# Side-chain chemistry of a minibinder against an archaeal PRC-barrel protein

A binder at this site must cover exposed hydrophobic side chains while accommodating the arginines and acidic residues among them, whose charges are costly to remove from water. The target is a PRC-barrel domain-containing protein from Nitrososphaerota, and the site spans helix, strands and loops. All structures and outcomes here are computed predictions, untested by experiment.

Target sequence: MDPEQLLFERDRLMNRRVISSDLHEIGNIIAVDEDSLIILRDAENQYRIPKSRARAFIDNDLLVDFRLNDLLLIELASLSYVL

Starting minibinder: PSLEDYIEEATEEYEEFQEEMAELLEELEDILDEENLEEAELAEDAIGELSEEYYEEILTAEDAEEAREAFEILEELIETFYEAIGKILERQNQ

Backbone model:
């Protein structure tokens, strides 16, 4: 079993704050699918992000490998989570 | 500070950080349990790659403002790494 798969299990991901690769707060994980994360950024914005973008836990935070602006450009292109 | 000043400072800081990070992880292999060590190794891998990316942005910046912006992120990544390791050590000693 891949150790990275054990670390990114649903129980360890739920409710964590997500930080971008340029260290901005993106939001919090509110759901975990088989291969993606659902992040709530504010009351009206949710994003679906591939689990493969998750790189490390920094204390209680989850570090991902894309910048905040990369995520915001995806919002303009609908609900795609391709980065 | 000039563009060249940022490049010189970033080079010194980046090279020192990469060496210190590797040395620290070698020491942690003897101290941390399996789960905490894996978390530390993930942090090393992620922040090591990100720090390299921002270092390269500094090297290729067009002016001092671009270099400064990337340098600030590089410094924050370095701080974030050590904070993460510190929290892992606190957790294991609890």
């Amino acid at each position: 079993m891949d150790p990275e798969q054990l670390l990114f299990e649903r129980d360890r991901l739920m409710n964590r704050r997500v930080i971008s690769s340029d260290l901005h707060e993106i939001g919090n994980i509110i759901a975990v699918d088989e291969d993606s994360l659902i992040i709530l950024r504010d009351a009206e914005n949710q994003y679906r992000i591939p689990k493969s973008r998750a790189r490390a836990f920094i204390d209680n935070d989850l570090l991902v490998d894309f910048r905040l602006n990369d995520l915001l450009l995806i919002e303009l292109a609908s609900l795609s989570y391709v980065l | 500070p000039s563009l060249e000043d940022y490049i010189e400072e970033a080079t010194e800081e980046y090279e020192e950080f990469q060496e210190e990070m590797a040395e620290l992880l070698e020491e942690l292999e003897d101290i941390l349990d399996e789960e905490n060590l894996e978390e530390a190794e993930l942090a090393e891998d992620a922040i090591g790659e990100l720090s390299e990316e921002y270092y390269e942005e500094i090297l290729t910046a067009e002016d001092a403002e671009e270099a400064r912006e990337a340098f600030e992120i590089l410094e924050e990544l370095i701080e974030t790494f050590y904070e993460a390791i510190g929290k892992i050590l606190e957790r294991q000693n609890q």

The 94-residue binder engages through its second and third helices. On helix 2, Leu42 lies against target Glu4, Leu7 and Ala56, Leu50 meets target Ser21 and Leu63, and acidic residues pair with target Arg12, Arg55 and Arg67. Helix 3 covers target Asp22, Leu23, Ile58 and Asp59. Each trial mutates the incumbent, the best binder so far, and is compared with it.

## Helix 2 and the target's N-terminal region

Against the target, E35Q, E39K, I73K and L77V together make for a far worse predicted binder. The variant has no reliable placement, so only its former contacts can be interpreted. Binder Glu39 forms a salt bridge with target Arg12, which lysine would turn into repulsion, and valine may fall short of target Leu23. Neither effect is isolated.

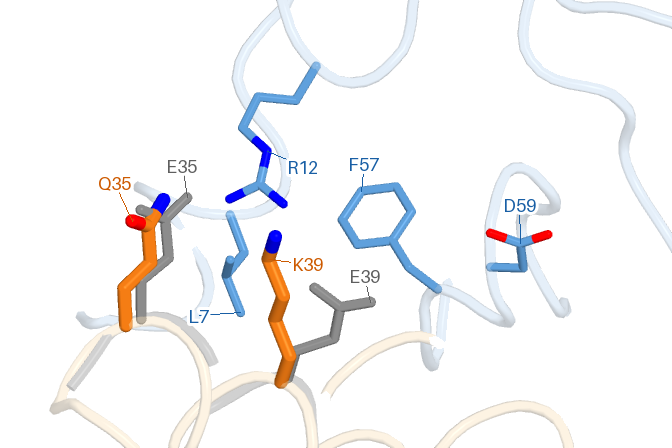
E39K and E35Q are overlaid on the incumbent's pose near target Arg12 and Phe57, with old side chains gray, new ones orange and target residues blue. These views use one predicted model apiece and draw its polar contacts as dashes; a bond that most other predictions lack is treated as absent in the text.

The variant with L42Y, D45Y, L77W and A84L is predicted to bind far more weakly than the incumbent. No dependable complex emerges. Every substitution adds bulk at an existing contact, so crowding is plausible, and D45Y also removes the charge that pairs with target Arg55.

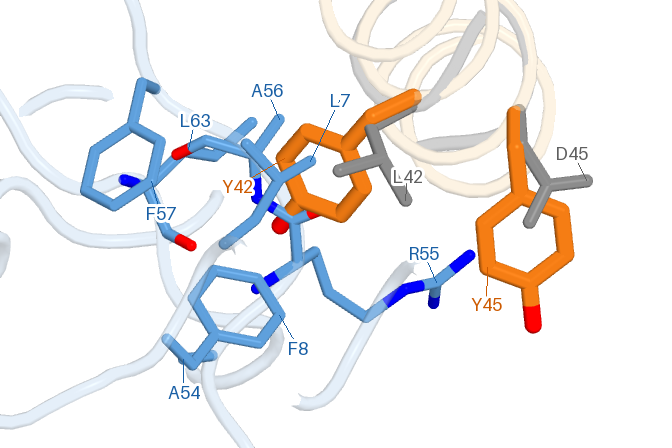
L42Y and D45Y are overlaid on the incumbent's pose near target Leu7, Arg55 and Ala56.

Combining E35N, E38I, E49L and L77T pushes predicted binding sharply downward and leaves the docking uncertain. Possible costs include losing the salt bridge from binder Glu49 to target Arg55 and offering target Leu23 a smaller, more polar partner at position 77.

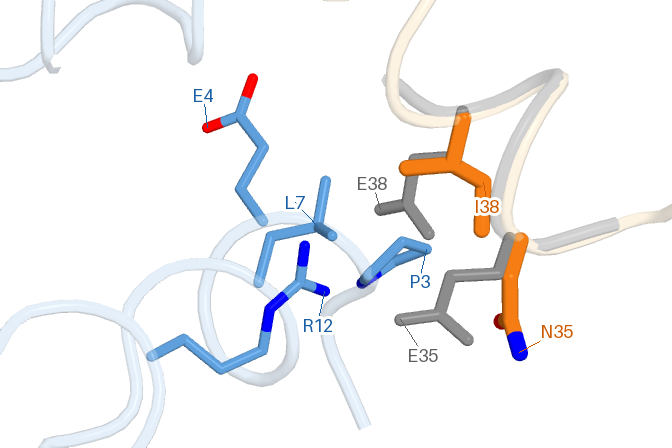
E38I and E35N are overlaid on the incumbent's pose near target Pro3, Leu7 and Arg12.

L42K with A84V makes for a far worse modelled binder, again without a trustworthy placement. Lysine would bring a charge against nonpolar target Leu7 and Ala56, probably at a desolvation cost, although valine could also crowd target Ile58.

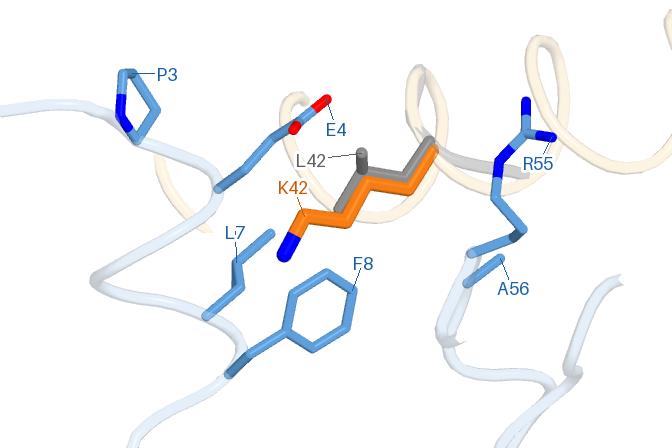
L42K is overlaid on the incumbent's pose near target Glu4, Leu7 and Ala56.

Set against the incumbent, L42Y alone is predicted to bind far more weakly. This single change is enough to unsettle the complex. The space beside target Leu7 and Ala56 appears to suit an aliphatic leucine better than a longer, rigid ring tipped with a hydroxyl.

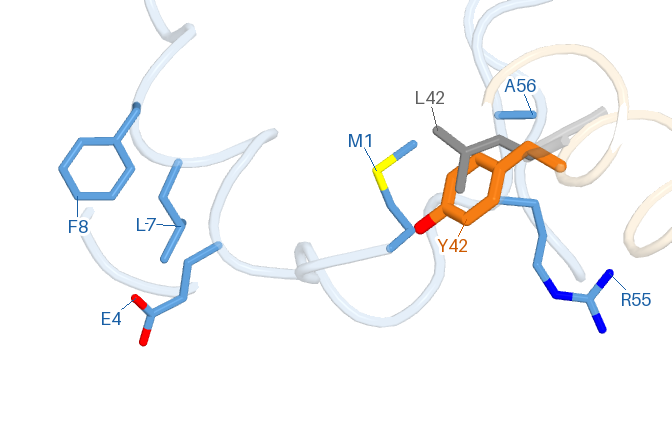
L42Y is shown with target Leu7, Phe8 and Ala56.

## Around target Ala56 to Asp59

K87H moves predicted binding essentially nowhere. Histidine rests against target Asp59 as the lysine does, and binder Leu42 picks up target Pro3. A full positive charge seems unnecessary at this helix 3 position, but the mutation offers no clear gain and is not kept.

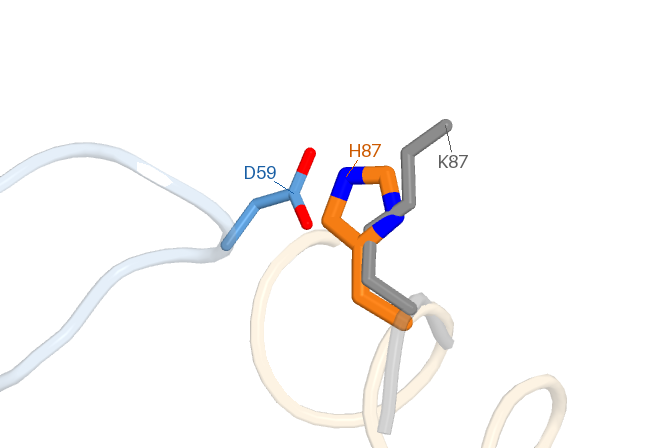
K87H is shown beside target Asp59.

Against the target, A43L makes for a better predicted binder. Alanine at this helix 2 position only grazes target Ala56 and Ile58, whereas leucine reaches far enough to pack against Ala56. It probably fills spare room with nonpolar surface. A43L is carried forward.

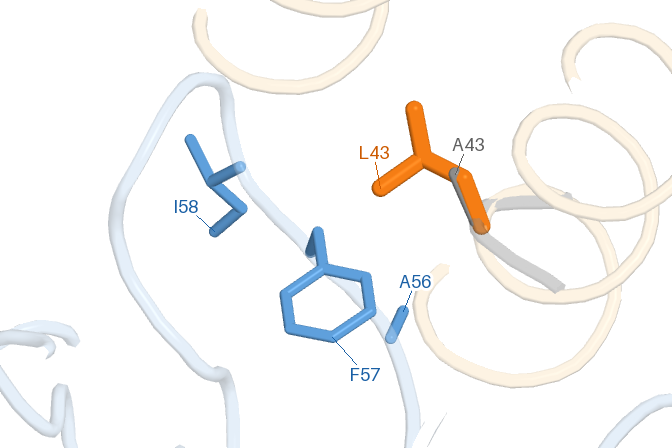
A43L is shown with target Ala56, Phe57 and Ile58.

## The charged rim and central strands

The variant carrying E35H, E38M, D45W and E76W is expected to bind far more weakly than the new incumbent. Its bound arrangement is unresolved. Binder Glu35 now supplies the salt bridge to target Arg12, which histidine would forfeit. The tryptophans replace acids that only skim target Arg55 and Leu23, where large rings may fit poorly.

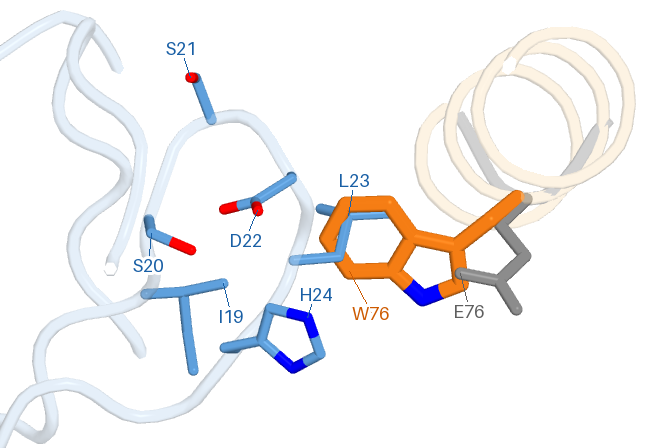
E76W is overlaid on the incumbent's pose near target Asp22, Leu23 and His24.

Together, A46E, L50A, E57D and K87R drive computed binding far downward, leaving no credible pose. Alanine at binder position 50 would give up leucine's packing against target Ser21 and Leu63. Glutamate at 46 might attract target Arg55, but could instead be partly buried without a good partner.

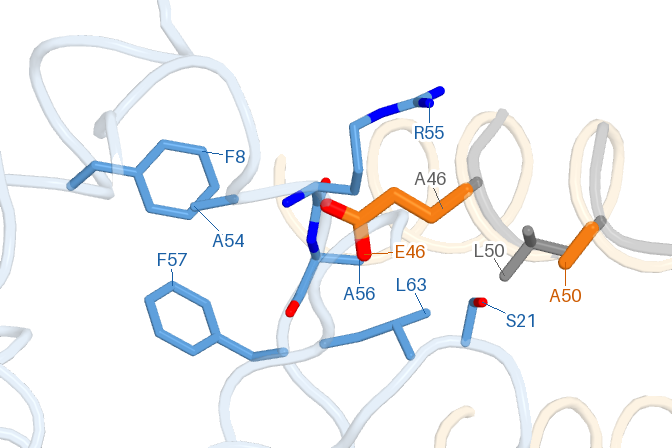
A46E and L50A are overlaid on the incumbent's pose near target Ser21, Arg55 and Leu63.

E35L, E49P, Y54M and E76L make for a far worse predicted binder, whose position on the target is uncertain. The set removes the charges that pair with target Arg12 and Arg55, along with the tyrosine that hydrogen-bonds to target Arg67. Proline, lacking a backbone hydrogen-bond donor, may also distort helix 2.

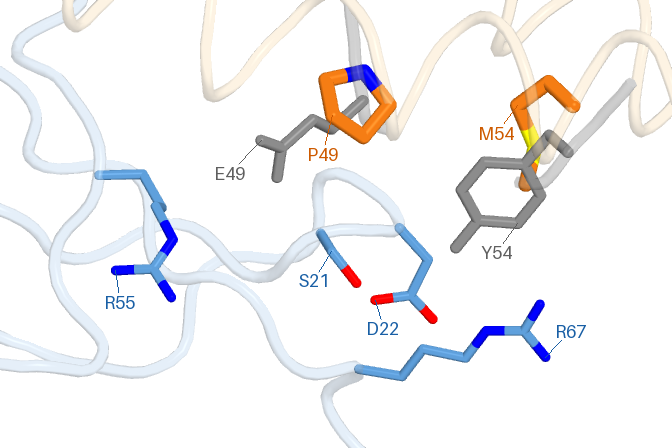
Y54M and E49P are shown with target Asp22, Arg55 and Arg67.

Compared with the incumbent, the Y54H and E76R variant binds more weakly in the prediction. Binder Tyr54 lies against target Asp22 and Arg67 and hydrogen-bonds to the latter, while the shorter histidine scarcely reaches them. Binder Arg76 gains packing and a backbone hydrogen bond with target Leu23, so losing tyrosine is the likelier cause.

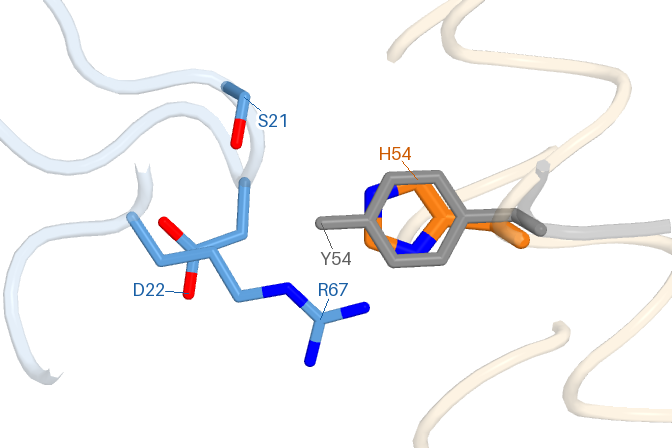
Y54H is shown with target Ser21, Asp22 and Arg67.

E38L with L50F pushes predicted binding upward. Binder Glu38 contacts only target Pro3, whereas leucine also covers target Met1, Asp2 and Leu6. Nearby, binder Glu34 gains a hydrogen bond to the target's Met1 backbone, and binder Glu35 meets Met1 and Leu6. Phenylalanine at 50 retains target Ser21 and Leu63 and extends to Asp65. Both mutations plausibly improve coverage, though their shares cannot be separated, and both enter the incumbent.

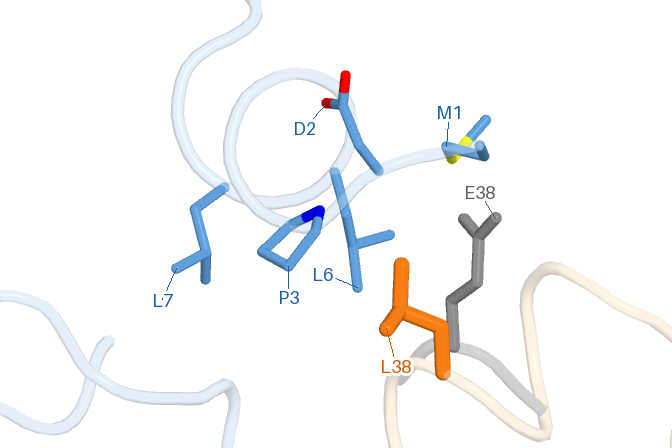
E38L is shown with target Met1, Asp2, Pro3 and Leu6.

L43Q with E57V makes for a far worse modelled binder, with no settled placement. Glutamine puts a polar amide where leucine meets target Ala56, and valine removes a salt bridge to target Arg67. Either mismatch could be responsible.

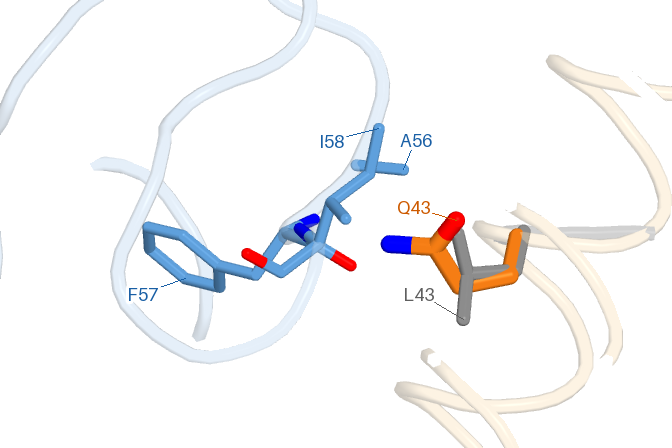
L43Q is overlaid on the incumbent's pose near target Ala56, Phe57 and Ile58.

## The target's Ser21 to Leu23 loop and the length of helix 2

The E57D and E76R variant and the incumbent are predicted to bind about equally. Aspartate preserves the salt bridge to target Arg67 despite its shorter reach, and arginine again lies against target Leu23 and hydrogen-bonds to its backbone. The added contact yields no net benefit in this pairing, and the incumbent stands.

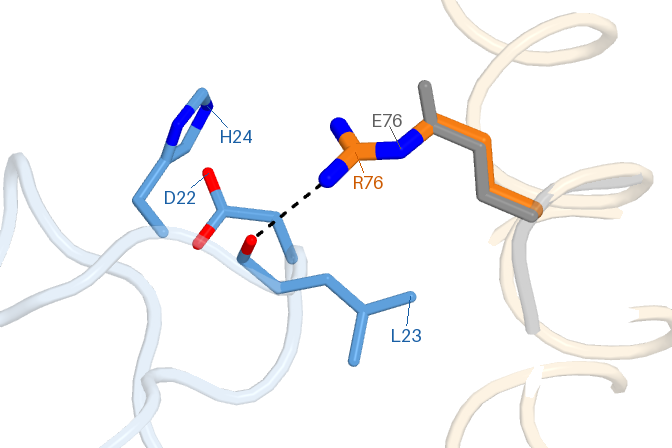
E76R is shown with target Asp22, Leu23 and His24.

L43I with F50S pushes computed binding downward. Isoleucine contacts target Ile58 instead of Ala56. Serine hydrogen-bonds to the backbone of target Ser21 but surrenders the ring's packing, including that against target Leu63 and Asp65. Elsewhere, binder Glu53 gains a salt bridge to target Arg67, and binder Thr80 leaves target Ile58. The new polar contacts apparently do not repay the lost packing.

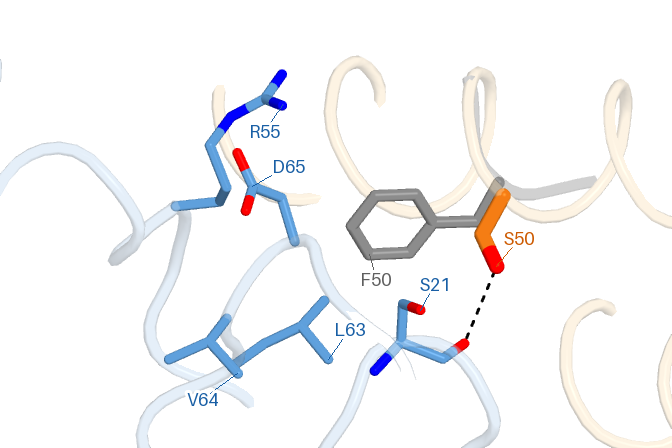
F50S is shown with target Ser21, Leu63 and Asp65.

E39R, L42A, A46G and E76Q make for a worse predicted binder. Arginine places a like charge near target Arg12, alanine keeps target Ala56 but loses Pro3 and Leu7, and glycine gives up target Arg55. Glutamine, like the glutamate before it, only brushes target Leu23. Binder Glu34 and Glu35 also lose contacts at the target's N-terminus. Repulsion and thinner packing seem to outweigh a new salt bridge from binder Arg91 to target Asp59.

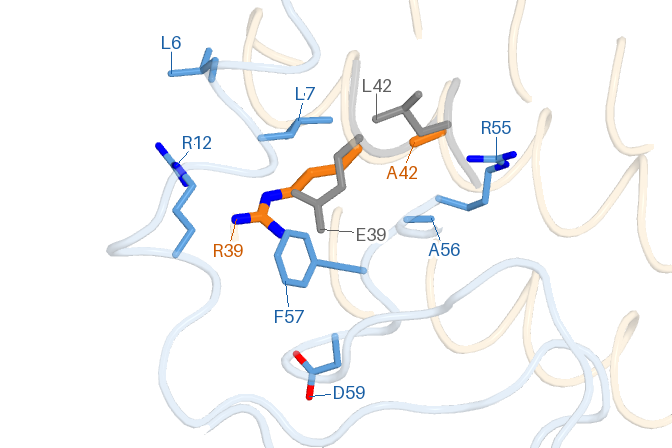
L42A and E39R are shown with target Leu7, Arg12 and Ala56.

Relative to the incumbent, the variant with Q18M, A46W, E76R and Q92E is predicted to bind more tightly. Where binder Ala46 touches only target Arg55, tryptophan spreads across target Ser21, Leu23, Arg55, Ala56 and Leu63 and hydrogen-bonds to the Val64 backbone. An indole suits such a site because it combines a broad nonpolar face with a hydrogen-bond donor. Binder Arg76 engages target Leu23 as before, while positions 18 and 92 make no persistent contact.

The neighbouring contacts also shift: binder Glu34 and Glu35 release the target's extreme N-terminus, Glu35 meets target Leu7, and binder Leu38 gains target Glu4 and Leu7. Tryptophan is the most conspicuous change, but its contribution is not isolated. All four mutations are carried forward.

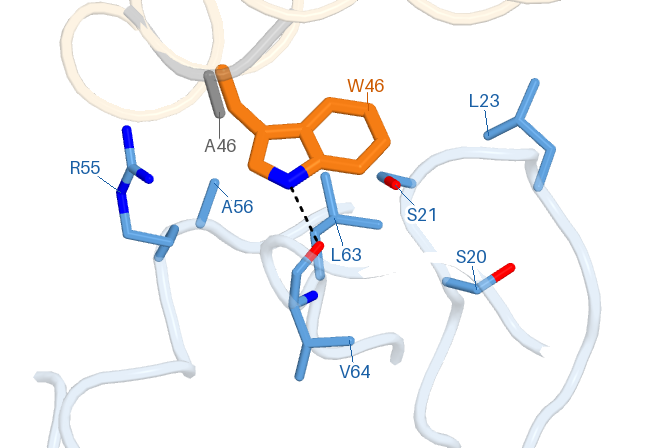
A46W is shown with target Ser21, Leu23, Arg55, Ala56, Leu63 and Val64.

E39L alone sends predicted binding steeply downward, and the variant cannot be placed reliably. Binder Glu39 has no stable target contact in the incumbent, so the contacts do not explain this. Longer-range attraction to target Arg12 is one possibility, consistent with the losses in variants bearing lysine or arginine here.

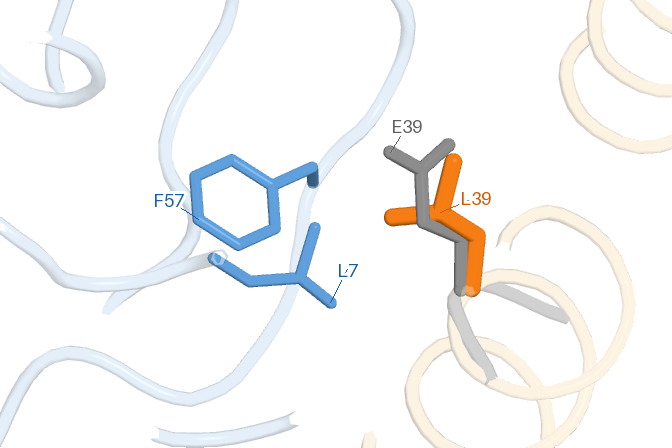
E39L is overlaid on the incumbent's pose near target Leu7 and Phe57.

A10G, W46A, F50I and I73V make for an essentially unchanged predicted binder. Alanine at 46 retains only target Arg55, but isoleucine at 50 takes up target Leu63 alongside Ser21 and Asp65. Valine still meets target Asp22, and position 10 remains out of contact. Binder Glu34 and Glu35 regain the target's N-terminus as the recent contacts with target Glu4 and Leu7 lapse. These adjustments may offset the missing tryptophan, which is dispensable in this combination. The incumbent is retained.

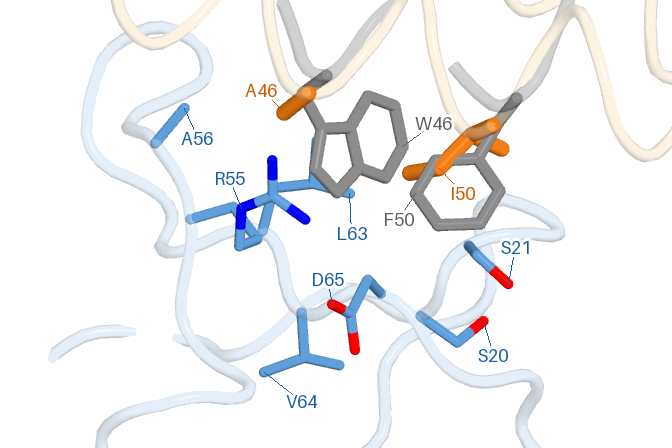
W46A and F50I are shown with target Ser21, Arg55, Leu63 and Asp65.

## The whole interface

The best design carries Q18M, E38L, A43L, A46W, L50F, E76R and Q92E. It is predicted to bind far better than the starting design, and its interface is modelled with confidence.

Final sequence: PSLEDYIEEATEEYEEFMEEMAELLEELEDILDEENLLEAELLEDWIGEFSEEYYEEILTAEDAEEAREAFEILERLIETFYEAIGKILERENQ

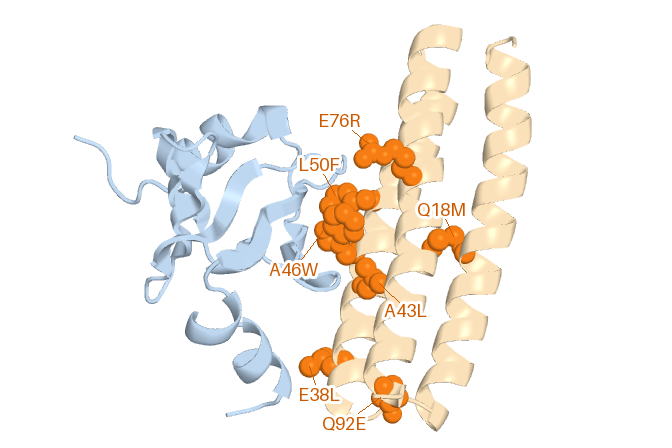
The final complex is shown with the target pale blue, the binder pale orange and side chains that differ from the start as orange spheres.

The predictions favor a hydrophobic stripe along binder helix 2. Leucines at 38, 42 and 43 cover the target's N-terminal helix, Ala56 and Ile58, with single mutations supporting the choices at 42 and 43. Positions 46 and 50 favor enough nonpolar bulk between them to cover target Ser21 and Leu63, supplied by tryptophan with phenylalanine or, in a comparable variant, alanine with isoleucine.

Around this stripe, the predictions favor acids at binder positions 35, 49, 53 and 57 facing target Arg12, Arg55 and Arg67, glutamate retained at 39, and tyrosine at 54 to reach Arg67. On helix 3, nonpolar residues at 73, 77 and 84 meet target Asp22, Leu23 and Ile58, while arginine at 76 adds a backbone hydrogen bond of uncertain value.

The clearest changes to avoid are tyrosine at 42 and leucine at 39. Combined mutations also argue, less directly, against polar residues in the stripe, proline within helix 2, positive charge near target Arg12, and removal of the acids that pair with the target's arginines.